# Design review: a helical minibinder for an ArpU family regulator

The target, an ArpU family transcriptional regulator from Bacillales (possibly one domain of it): MKQSKLIEEVTQIATLKAIEVFNDQKEQAIQKEQSKRLHNTKLLLKHYQEFKLYVEKIDEDVKVSIPRVLVSEGKNLIDLITFGEDIISSIKETSKRTIAMVQYIDKALDTLDYMYKQENNVRYFNILKKRYVDGQTISYLAEYYHMNDRSIYKALESATERLSILLFGVYGIKVE

The starting design, a 79-residue minibinder: NDDDDEELKILISIIIIVALQAMSRAKHGGDDAKEKGEDLEDILEKVIDLAENGGDDDEIKKAVRDFVKAFVKVVDALQ

Computed backbone of the complex, before any changes:
Amino acid sequence: MKQSKLIEEVTQIATLKAIEVFNDQKEQAIQKEQSKRLHNTKLLLKHYQEFKLYVEKIDEDVKVSIPRVLVSEGKNLIDLITFGEDIISSIKETSKRTIAMVQYIDKALDTLDYMYKQENNVRYFNILKKRYVDGQTISYLAEYYHMNDRSIYKALESATERLSILLFGVYGIKVE
Amino acid sequence: NDDDDEELKILISIIIIVALQAMSRAKHGGDDAKEKGEDLEDILEKVIDLAENGGDDDEIKKAVRDFVKAFVKVVDALQ
Repeated sequence: MKQSKLIEEVTQIATLKAIEVFNDQKEQAIQKEQSKRLHNTKLLLKHYQEFKLYVEKIDEDVKVSIPRVLVSEGKNLIDLITFGEDIISSIKETSKRTIAMVQYIDKALDTLDYMYKQENNVRYFNILKKRYVDGQTISYLAEYYHMNDRSIYKALESATERLSILLFGVYGIKVE
Repeated sequence: NDDDDEELKILISIIIIVALQAMSRAKHGGDDAKEKGEDLEDILEKVIDLAENGGDDDEIKKAVRDFVKAFVKVVDALQ
């Protein structure tokens, strides 16, 4: 029996359990705080390419390796984007915050891509990425995917809501 | 193989995301939540170390299972 097969089984179980817990939190997190988190998600996405260009000038190795800057900075970064007033300026205050933000968004996008692939709906991820990462217009996406504008907006809304859960979801959990 | 490595990378991404969210929330919780968040941080560091250094199968399996348990304890403490 292969040792790598046992790792694969444990990895799949841990992945499903983490997703299950995260989805349970999604149901509890939908409240008035959801609109703030959705707004901040859109704001982060709109500046994501700017962050990436800044990071490429500073430290290219971080983007292809284990996200150590994110691990060291991450819980303070999440506080900043959850509770901060001017989060874009705050992210840009230091190179480490900008690097960590890119790494966090990258991991959230990778996870979103995986989730849509498991659902055979990767088109929704691609619409979101083309819109916010590549800067494509609604009209371009409608033509490219043979969808009307309303359908593109709905796909974007759905994908962005899901991304907001990945970026902020645990903070929606019931707290007294 | 290459497929196993890709699955591990996605798993690590998920673990990092949910761990950092839970740890950030735990900082602002009661004493039990803070304690559980510190425990989760220790497990996250071990998972990252194993991912970087290619730990053996049993070490990785144990670390991932320990992560799931620690994560659930944080979530419970936050409720």

The site is mostly helical. The binder's first helix lies along target residues Tyr104 to Tyr114, Leu70 to Asp79 and Leu166 to Tyr171. Its second helix offers acidic side chains to the target's Arg68 and Lys75, and its third touches the target's Lys17.

Every structure and effect described here comes from computer modelling, and none has been measured. Each variant is compared with the baseline, the best design up to that point. Edits always refer to the binder.

## The Lys107 patch and the Tyr104 region

The first variant combines S13D and D58S, and computed binding goes up. The binder's Ser13 simply rests against the target's Lys107, whereas Asp13 adds a salt bridge to it, despite lying near the like charge of target Asp110. Position 58 has no steady contact before or after, so the salt bridge is the likelier cause, though neither edit is tried alone. Both enter the baseline.

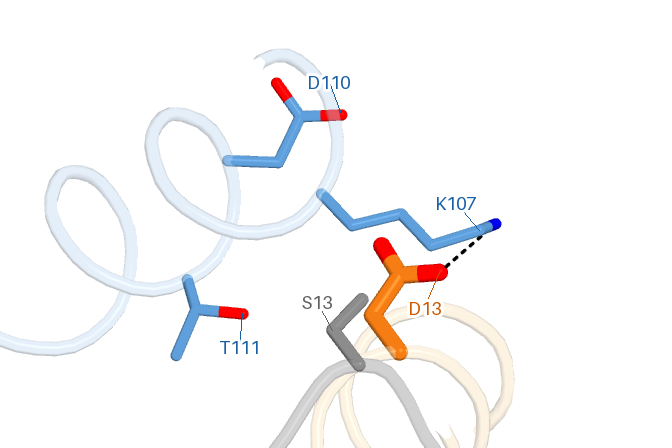
S13D beside target Lys107, Asp110 and Thr111, with the old side chain in gray, the new one in orange and target residues in blue. Only one of the repeated predictions is pictured each time, with dashes for its possible hydrogen bonds; the text follows the consensus of the predictions, so the two can differ.

Q21Y with S24Q is predicted to diminish binding sharply. The binder's Gln21 hydrogen bonds to the target's Tyr104 and the backbone of Leu166. Tyrosine gives up those bonds, meeting target Gly169 instead, and the binder settles into a different position. Gln24 retains serine's bond to target Asp79 but loses touch with Lys75. The baseline stands.

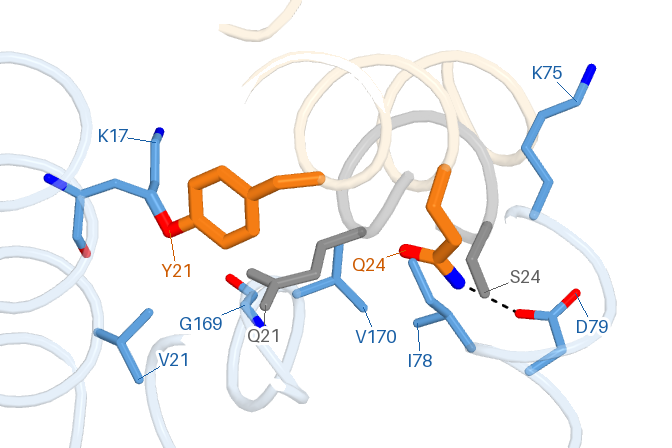
Q21Y and S24Q, with target residues including Lys75, Ile78, Asp79 and Gly169.

With Q21I and V75Y, predicted affinity decreases. Ile21 lies against the target's Phe168 and Gly169, but its hydrocarbon side chain cannot reproduce glutamine's hydrogen bonds. On the third helix, Val75 only grazes the target, and the larger tyrosine finds no lasting partner. Neither edit is kept.

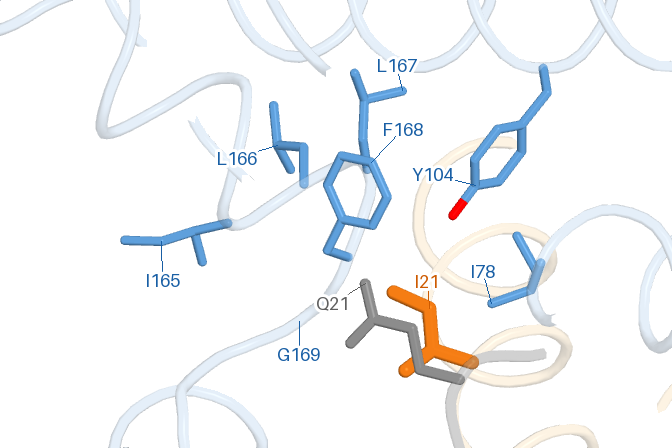
Q21I among target Tyr104, Leu166, Phe168 and Gly169.

A variant carrying K9M, Q21V and E52H is predicted to bind more weakly and is set aside. Val21 touches target Phe168, again without the bonds to Tyr104 and Leu166. Met9 forfeits lysine's salt bridge to target Asp110, while His52 sits against target Pro67 as glutamate does. Either loss of polar pairing could contribute.

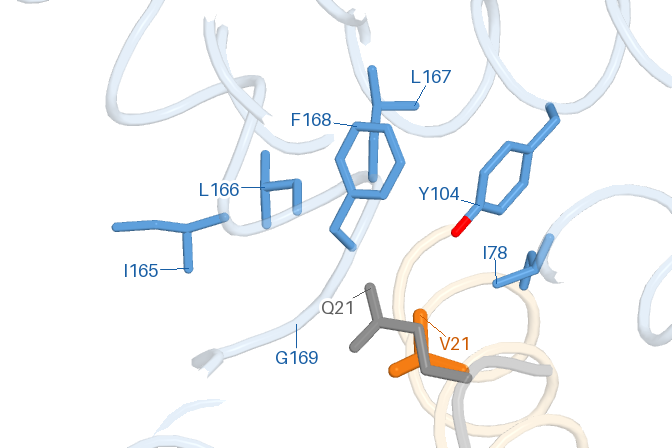
Q21V near target Tyr104, Leu166 and Phe168.

## The target's N-terminal helix and the Lys75 face

E7N, L11H and M23D together lower computed binding. Asn7 replaces a repulsion from target Glu8 with a hydrogen bond. His11 leaves leucine's partner, target Thr11, for Gln12, Thr15 and Tyr114, and Asp23 turns a contact with target Lys75 into a salt bridge. These look like gains, so the contacts explain the result poorly, although the binder's Glu6 does lose its salt bridge to target Lys117. The baseline is unchanged.

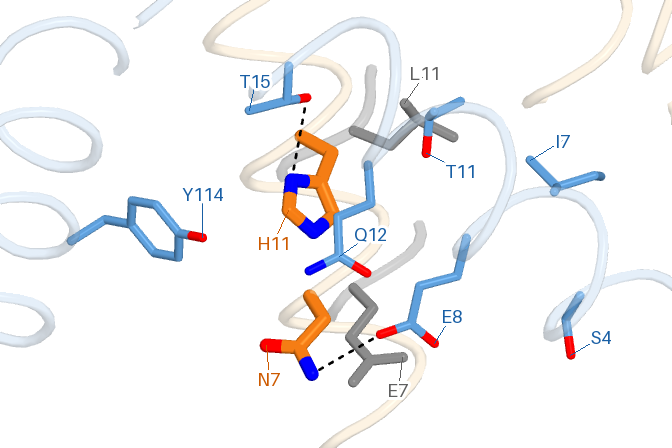
L11H and E7N, with target residues including Glu8, Thr11, Gln12, Thr15 and Tyr114.

Pairing I14L with S24A is predicted to boost binding. Leu14 lies against the target's Val10 and Thr11, where isoleucine meets Thr111. Ala24 gives up serine's hydrogen bond to target Asp79, keeps Lys75 and Ile78, and adds Tyr171. The binder's Gln21 also gains bonds to the backbone of target Leu167 and Gly169. A small nonpolar residue at 24 may let the helix seat more closely, but the two edits share the credit, and both are carried forward.

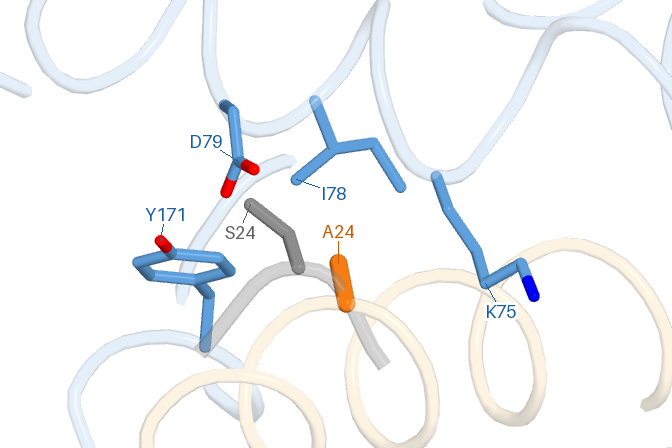
S24A beside target Lys75, Ile78, Asp79 and Tyr171.

Predicted affinity decreases steeply with I15E, E41K and D49P. The binder's Glu41 and Asp49 form salt bridges to target Lys75 and Arg68, and both bridges disappear, although the binder's Glu38 takes over at Lys75. Proline may also disrupt the second helix. Glu15 gains a contact with target Thr11 that isoleucine lacks. All three edits are dropped.

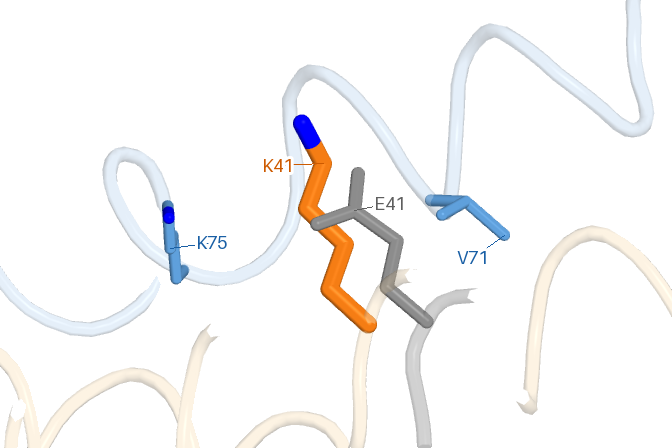
E41K near target Val71 and Lys75.

## The nonpolar middle of the interface

The variant with I17V and F67Y is predicted to bind much more weakly. The binder's Ile17 fits against target Tyr104, Lys107 and Ala108, and valine, one carbon shorter, no longer reaches Ala108. Phe67 only brushes target Val10, and tyrosine makes no steady contact. Looser packing at 17 is plausible, as is an unwelcome hydroxyl within the binder's own fold. The baseline stays.

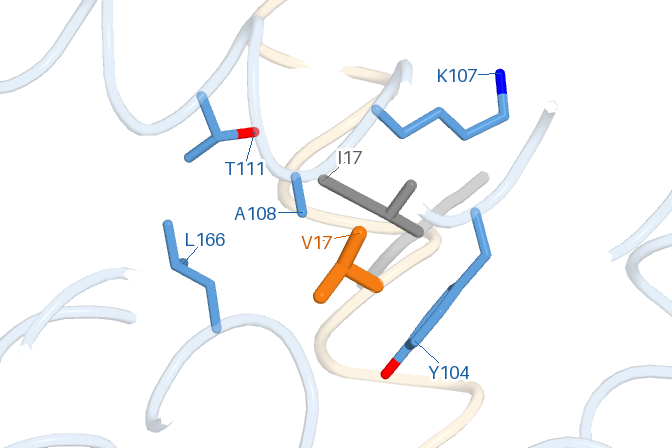
I17V against target Tyr104, Lys107 and Ala108.

For L11P, F67M and F71W, computed binding goes down a long way, and none is retained. Pro11 trades leucine's contacts with target Leu6 and Ile7 for Thr11, and probably strains the first helix. Trp71 meets target Lys17 and Val21 in place of phenylalanine's Ile13, Ala14 and Val170, while Met67 has no stable partner. The binder's Gln21 also loses part of its hold on the target backbone.

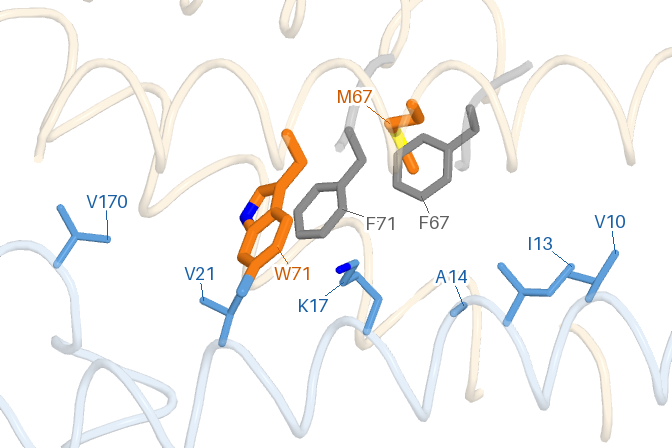
F71W and F67M, with target Val10, Ile13, Ala14, Lys17, Val21 and Val170.

## Around Asp79 and Tyr171

A24Y with R25S is predicted to diminish binding greatly. Tyr24 hydrogen bonds to target Asp79 but loses alanine's contact with Tyr171. Ser25 has none of arginine's reach to target Tyr171, Val175 and the Ile173 backbone. The binder's Gln21 loses its bonds to target Tyr104 and Leu167 as well, suggesting that the disturbance spreads along the helix. The pair is discarded.

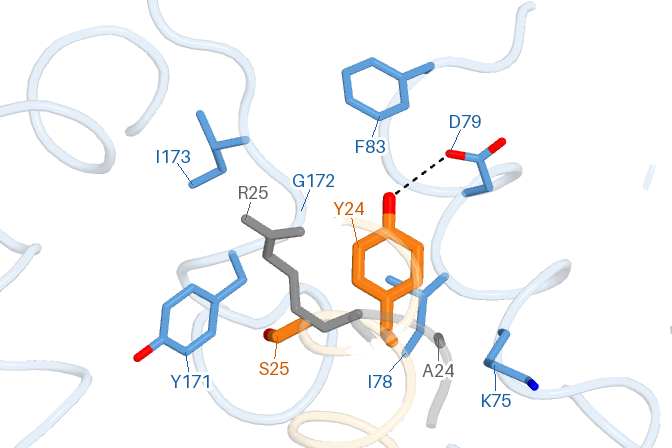
A24Y and R25S, with target residues including Lys75, Asp79, Tyr171 and Ile173.

When Q21M joins H28V, predicted affinity decreases markedly. In the baseline, the binder's Gln21 bonds to target Tyr104 and to the backbone along Leu166 to Tyr171. Methionine is similar in size but lacks the amide, and only lies against target Phe168 and Gly169. Val28 also gives up histidine's hydrogen bond to target Asp79. The baseline keeps both original residues.

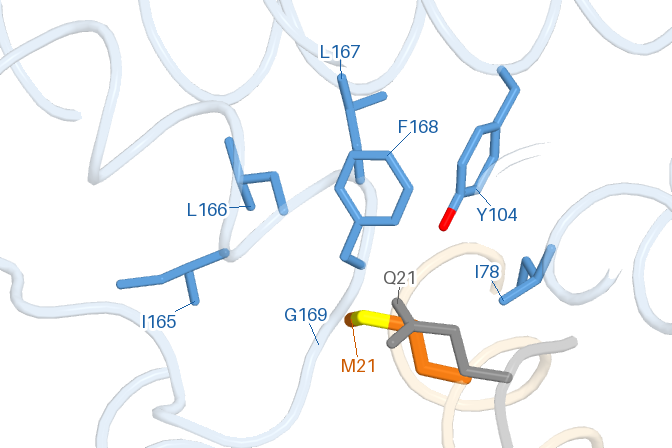
Q21M among target Ile78, Tyr104 and Leu166 to Gly169.

## Along Gln3, Val10 and Thr11

L8E, I15L and F67R are predicted to diminish binding, and are not adopted. Glu8 loses leucine's contact with target Gln3, Leu15 only skims target Thr11 and Thr15, and Arg67 lacks even phenylalanine's faint touch on Val10. The binder docks differently, and its Gln21 loses the bond to target Leu167. These small local changes do not single out a cause.

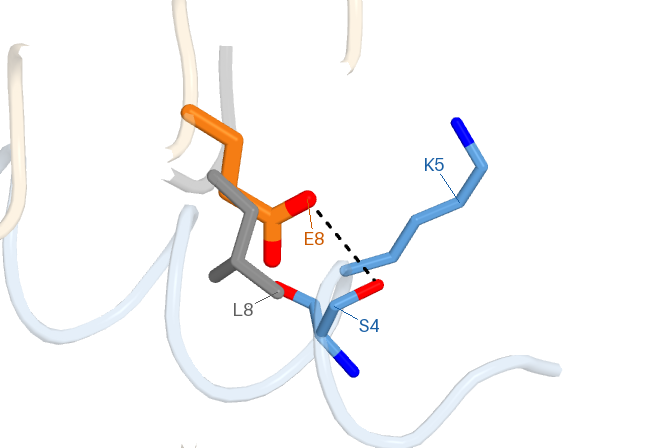
L8E near target Ser4 and Lys5, with the old binder laid onto the new pose.

Computed binding goes down with L14I and A24H. Restoring isoleucine exchanges target Val10 and Thr11 for Thr15, Thr111 and Tyr114, and the binder moves on the site. His24 bonds to target Asp79 but, like tyrosine, loses Tyr171. Either edit could be altering how the first helix sits, and the baseline is retained.

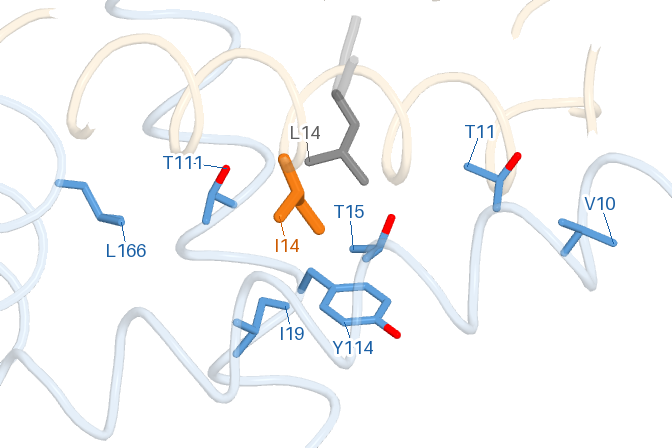
L14I, with target residues including Val10, Thr11, Thr15, Thr111 and Tyr114.

Combining L14A and E52R gives a variant predicted to bind far more weakly. Alanine cannot span leucine's distance to target Val10 and Thr11, and only grazes Thr111. Arg52 replaces glutamate's salt bridge to target Arg68 with a like charge nearby. An unfilled space and repulsion are both reasonable explanations. Neither edit goes forward.

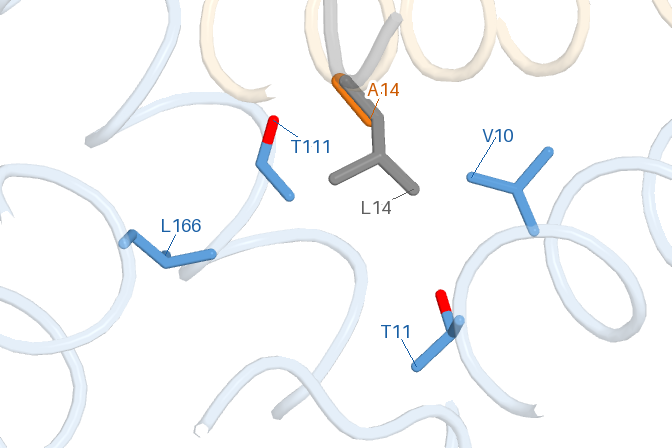
L14A near target Val10, Thr11 and Thr111.

## The first helix and its flanking surfaces

With I10M and L20E, computed binding falls substantially, leaving the baseline in place. Met10 keeps target Asp110 but loses isoleucine's contacts with Thr111 and Tyr114. Glu20 bonds to the backbone of target Lys75 and stays beside Gly74, but abandons leucine's contact with Leu70. Putting a carboxylate on this nonpolar patch is probably costly.

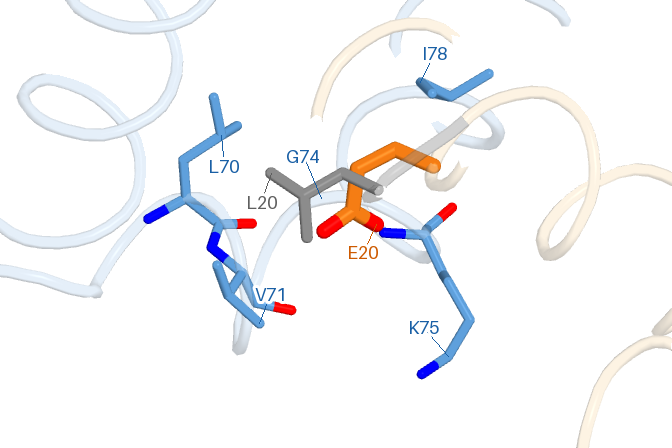
L20E beside target Leu70, Gly74 and Lys75.

The variant with I16T, V18I and V68S is predicted to bind more tightly. Val18 only just reaches target Ala14 and Val170, and the longer isoleucine sits firmly against both. Thr16 keeps target Lys107 but lets go of Leu70, and Ser68 loosens valine's contact with target Ile13. Better filling at 18 is the most evident gain, though it is not isolated. All three edits join the baseline.

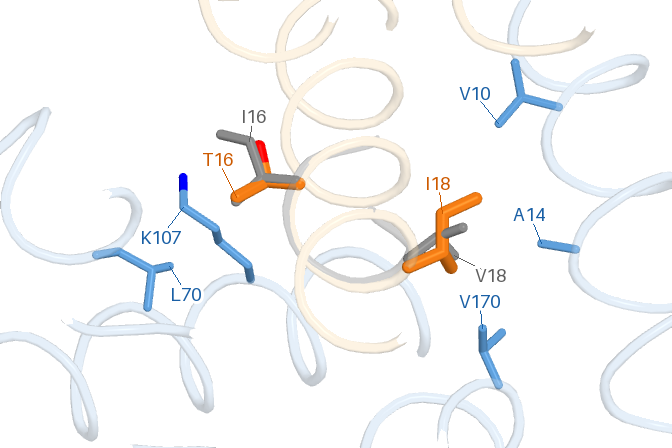
V18I and I16T, with target Val10, Ala14, Leu70, Lys107 and Val170.

Predicted affinity decreases strongly with E7L, L14I and A24S. Leu7 meets target Thr11 but loses glutamate's contacts with Gln3, Ser4 and Tyr114, including a bond to the Ser4 backbone. Ile14 keeps target Thr111 without Val10 or Thr11, and Ser24 again trades target Tyr171 for a bond to Asp79. The binder changes its seating, and the variant is not kept.

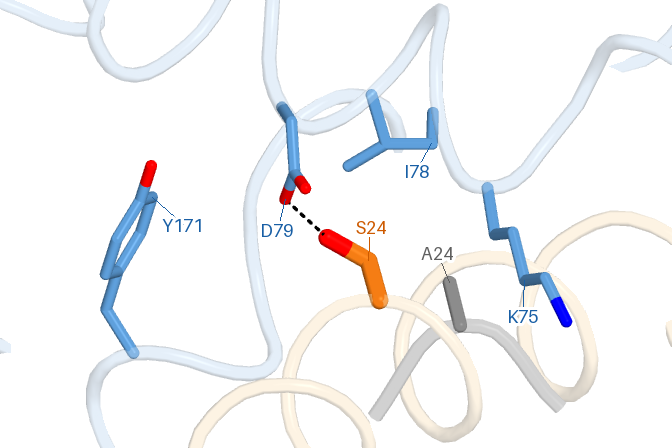
A24S next to target Lys75, Ile78, Asp79 and Tyr171.

## The resulting design

The best design overall carries S13D, I14L, I16T, V18I, S24A, D58S and V68S. It is predicted to bind far more tightly than the start, and its interface is modelled with confidence.

Its sequence: NDDDDEELKILIDLITIIALQAMARAKHGGDDAKEKGEDLEDILEKVIDLAENGGDDSEIKKAVRDFSKAFVKVVDALQ

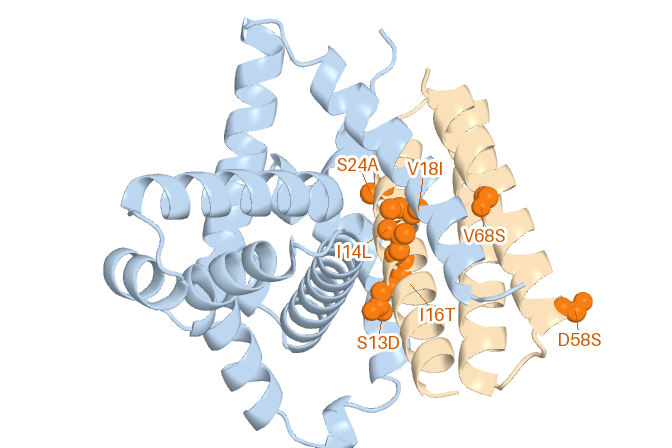
The final complex, with the target in pale blue, the binder in pale orange and side chains that differ from the start as orange spheres.

## What this target wants

The predictions favor a first helix anchored by glutamine at binder position 21, whose amide bonds to target Tyr104 and the backbone of the Leu166 to Tyr171 stretch. Every variant replacing it lowers computed binding, although each also carries other edits.

Around that anchor, they favor fitted nonpolar side chains on the binder: Ile10 against target Thr111 and Tyr114, Leu14 against Val10 and Thr11, Ile17 against Tyr104 and Ala108, Ile18 against Ala14 and Val170, Leu20 against Leu70, and Phe71 against Ile13 and Val170. At binder position 24 they favor alanine, which touches target Tyr171. Every polar alternative tried there bonds to Asp79 instead and belongs to a design with lower predicted affinity.

At the edges, the favored binder pairs Asp13 with target Lys107, Lys9 with Asp110, Glu41 with Lys75, and Asp49 and Glu52 with Arg68. Its Lys27 and His28 engage target Asp79, and its Arg25 lies against Tyr171.

The predictions argue against helical prolines, positive charges facing target Arg68 or Lys75, a carboxylate at binder position 20, and shortened side chains at 14 or 17. Because the edits come in groups, these preferences are inferences, and the case for Gln21 is the most consistent.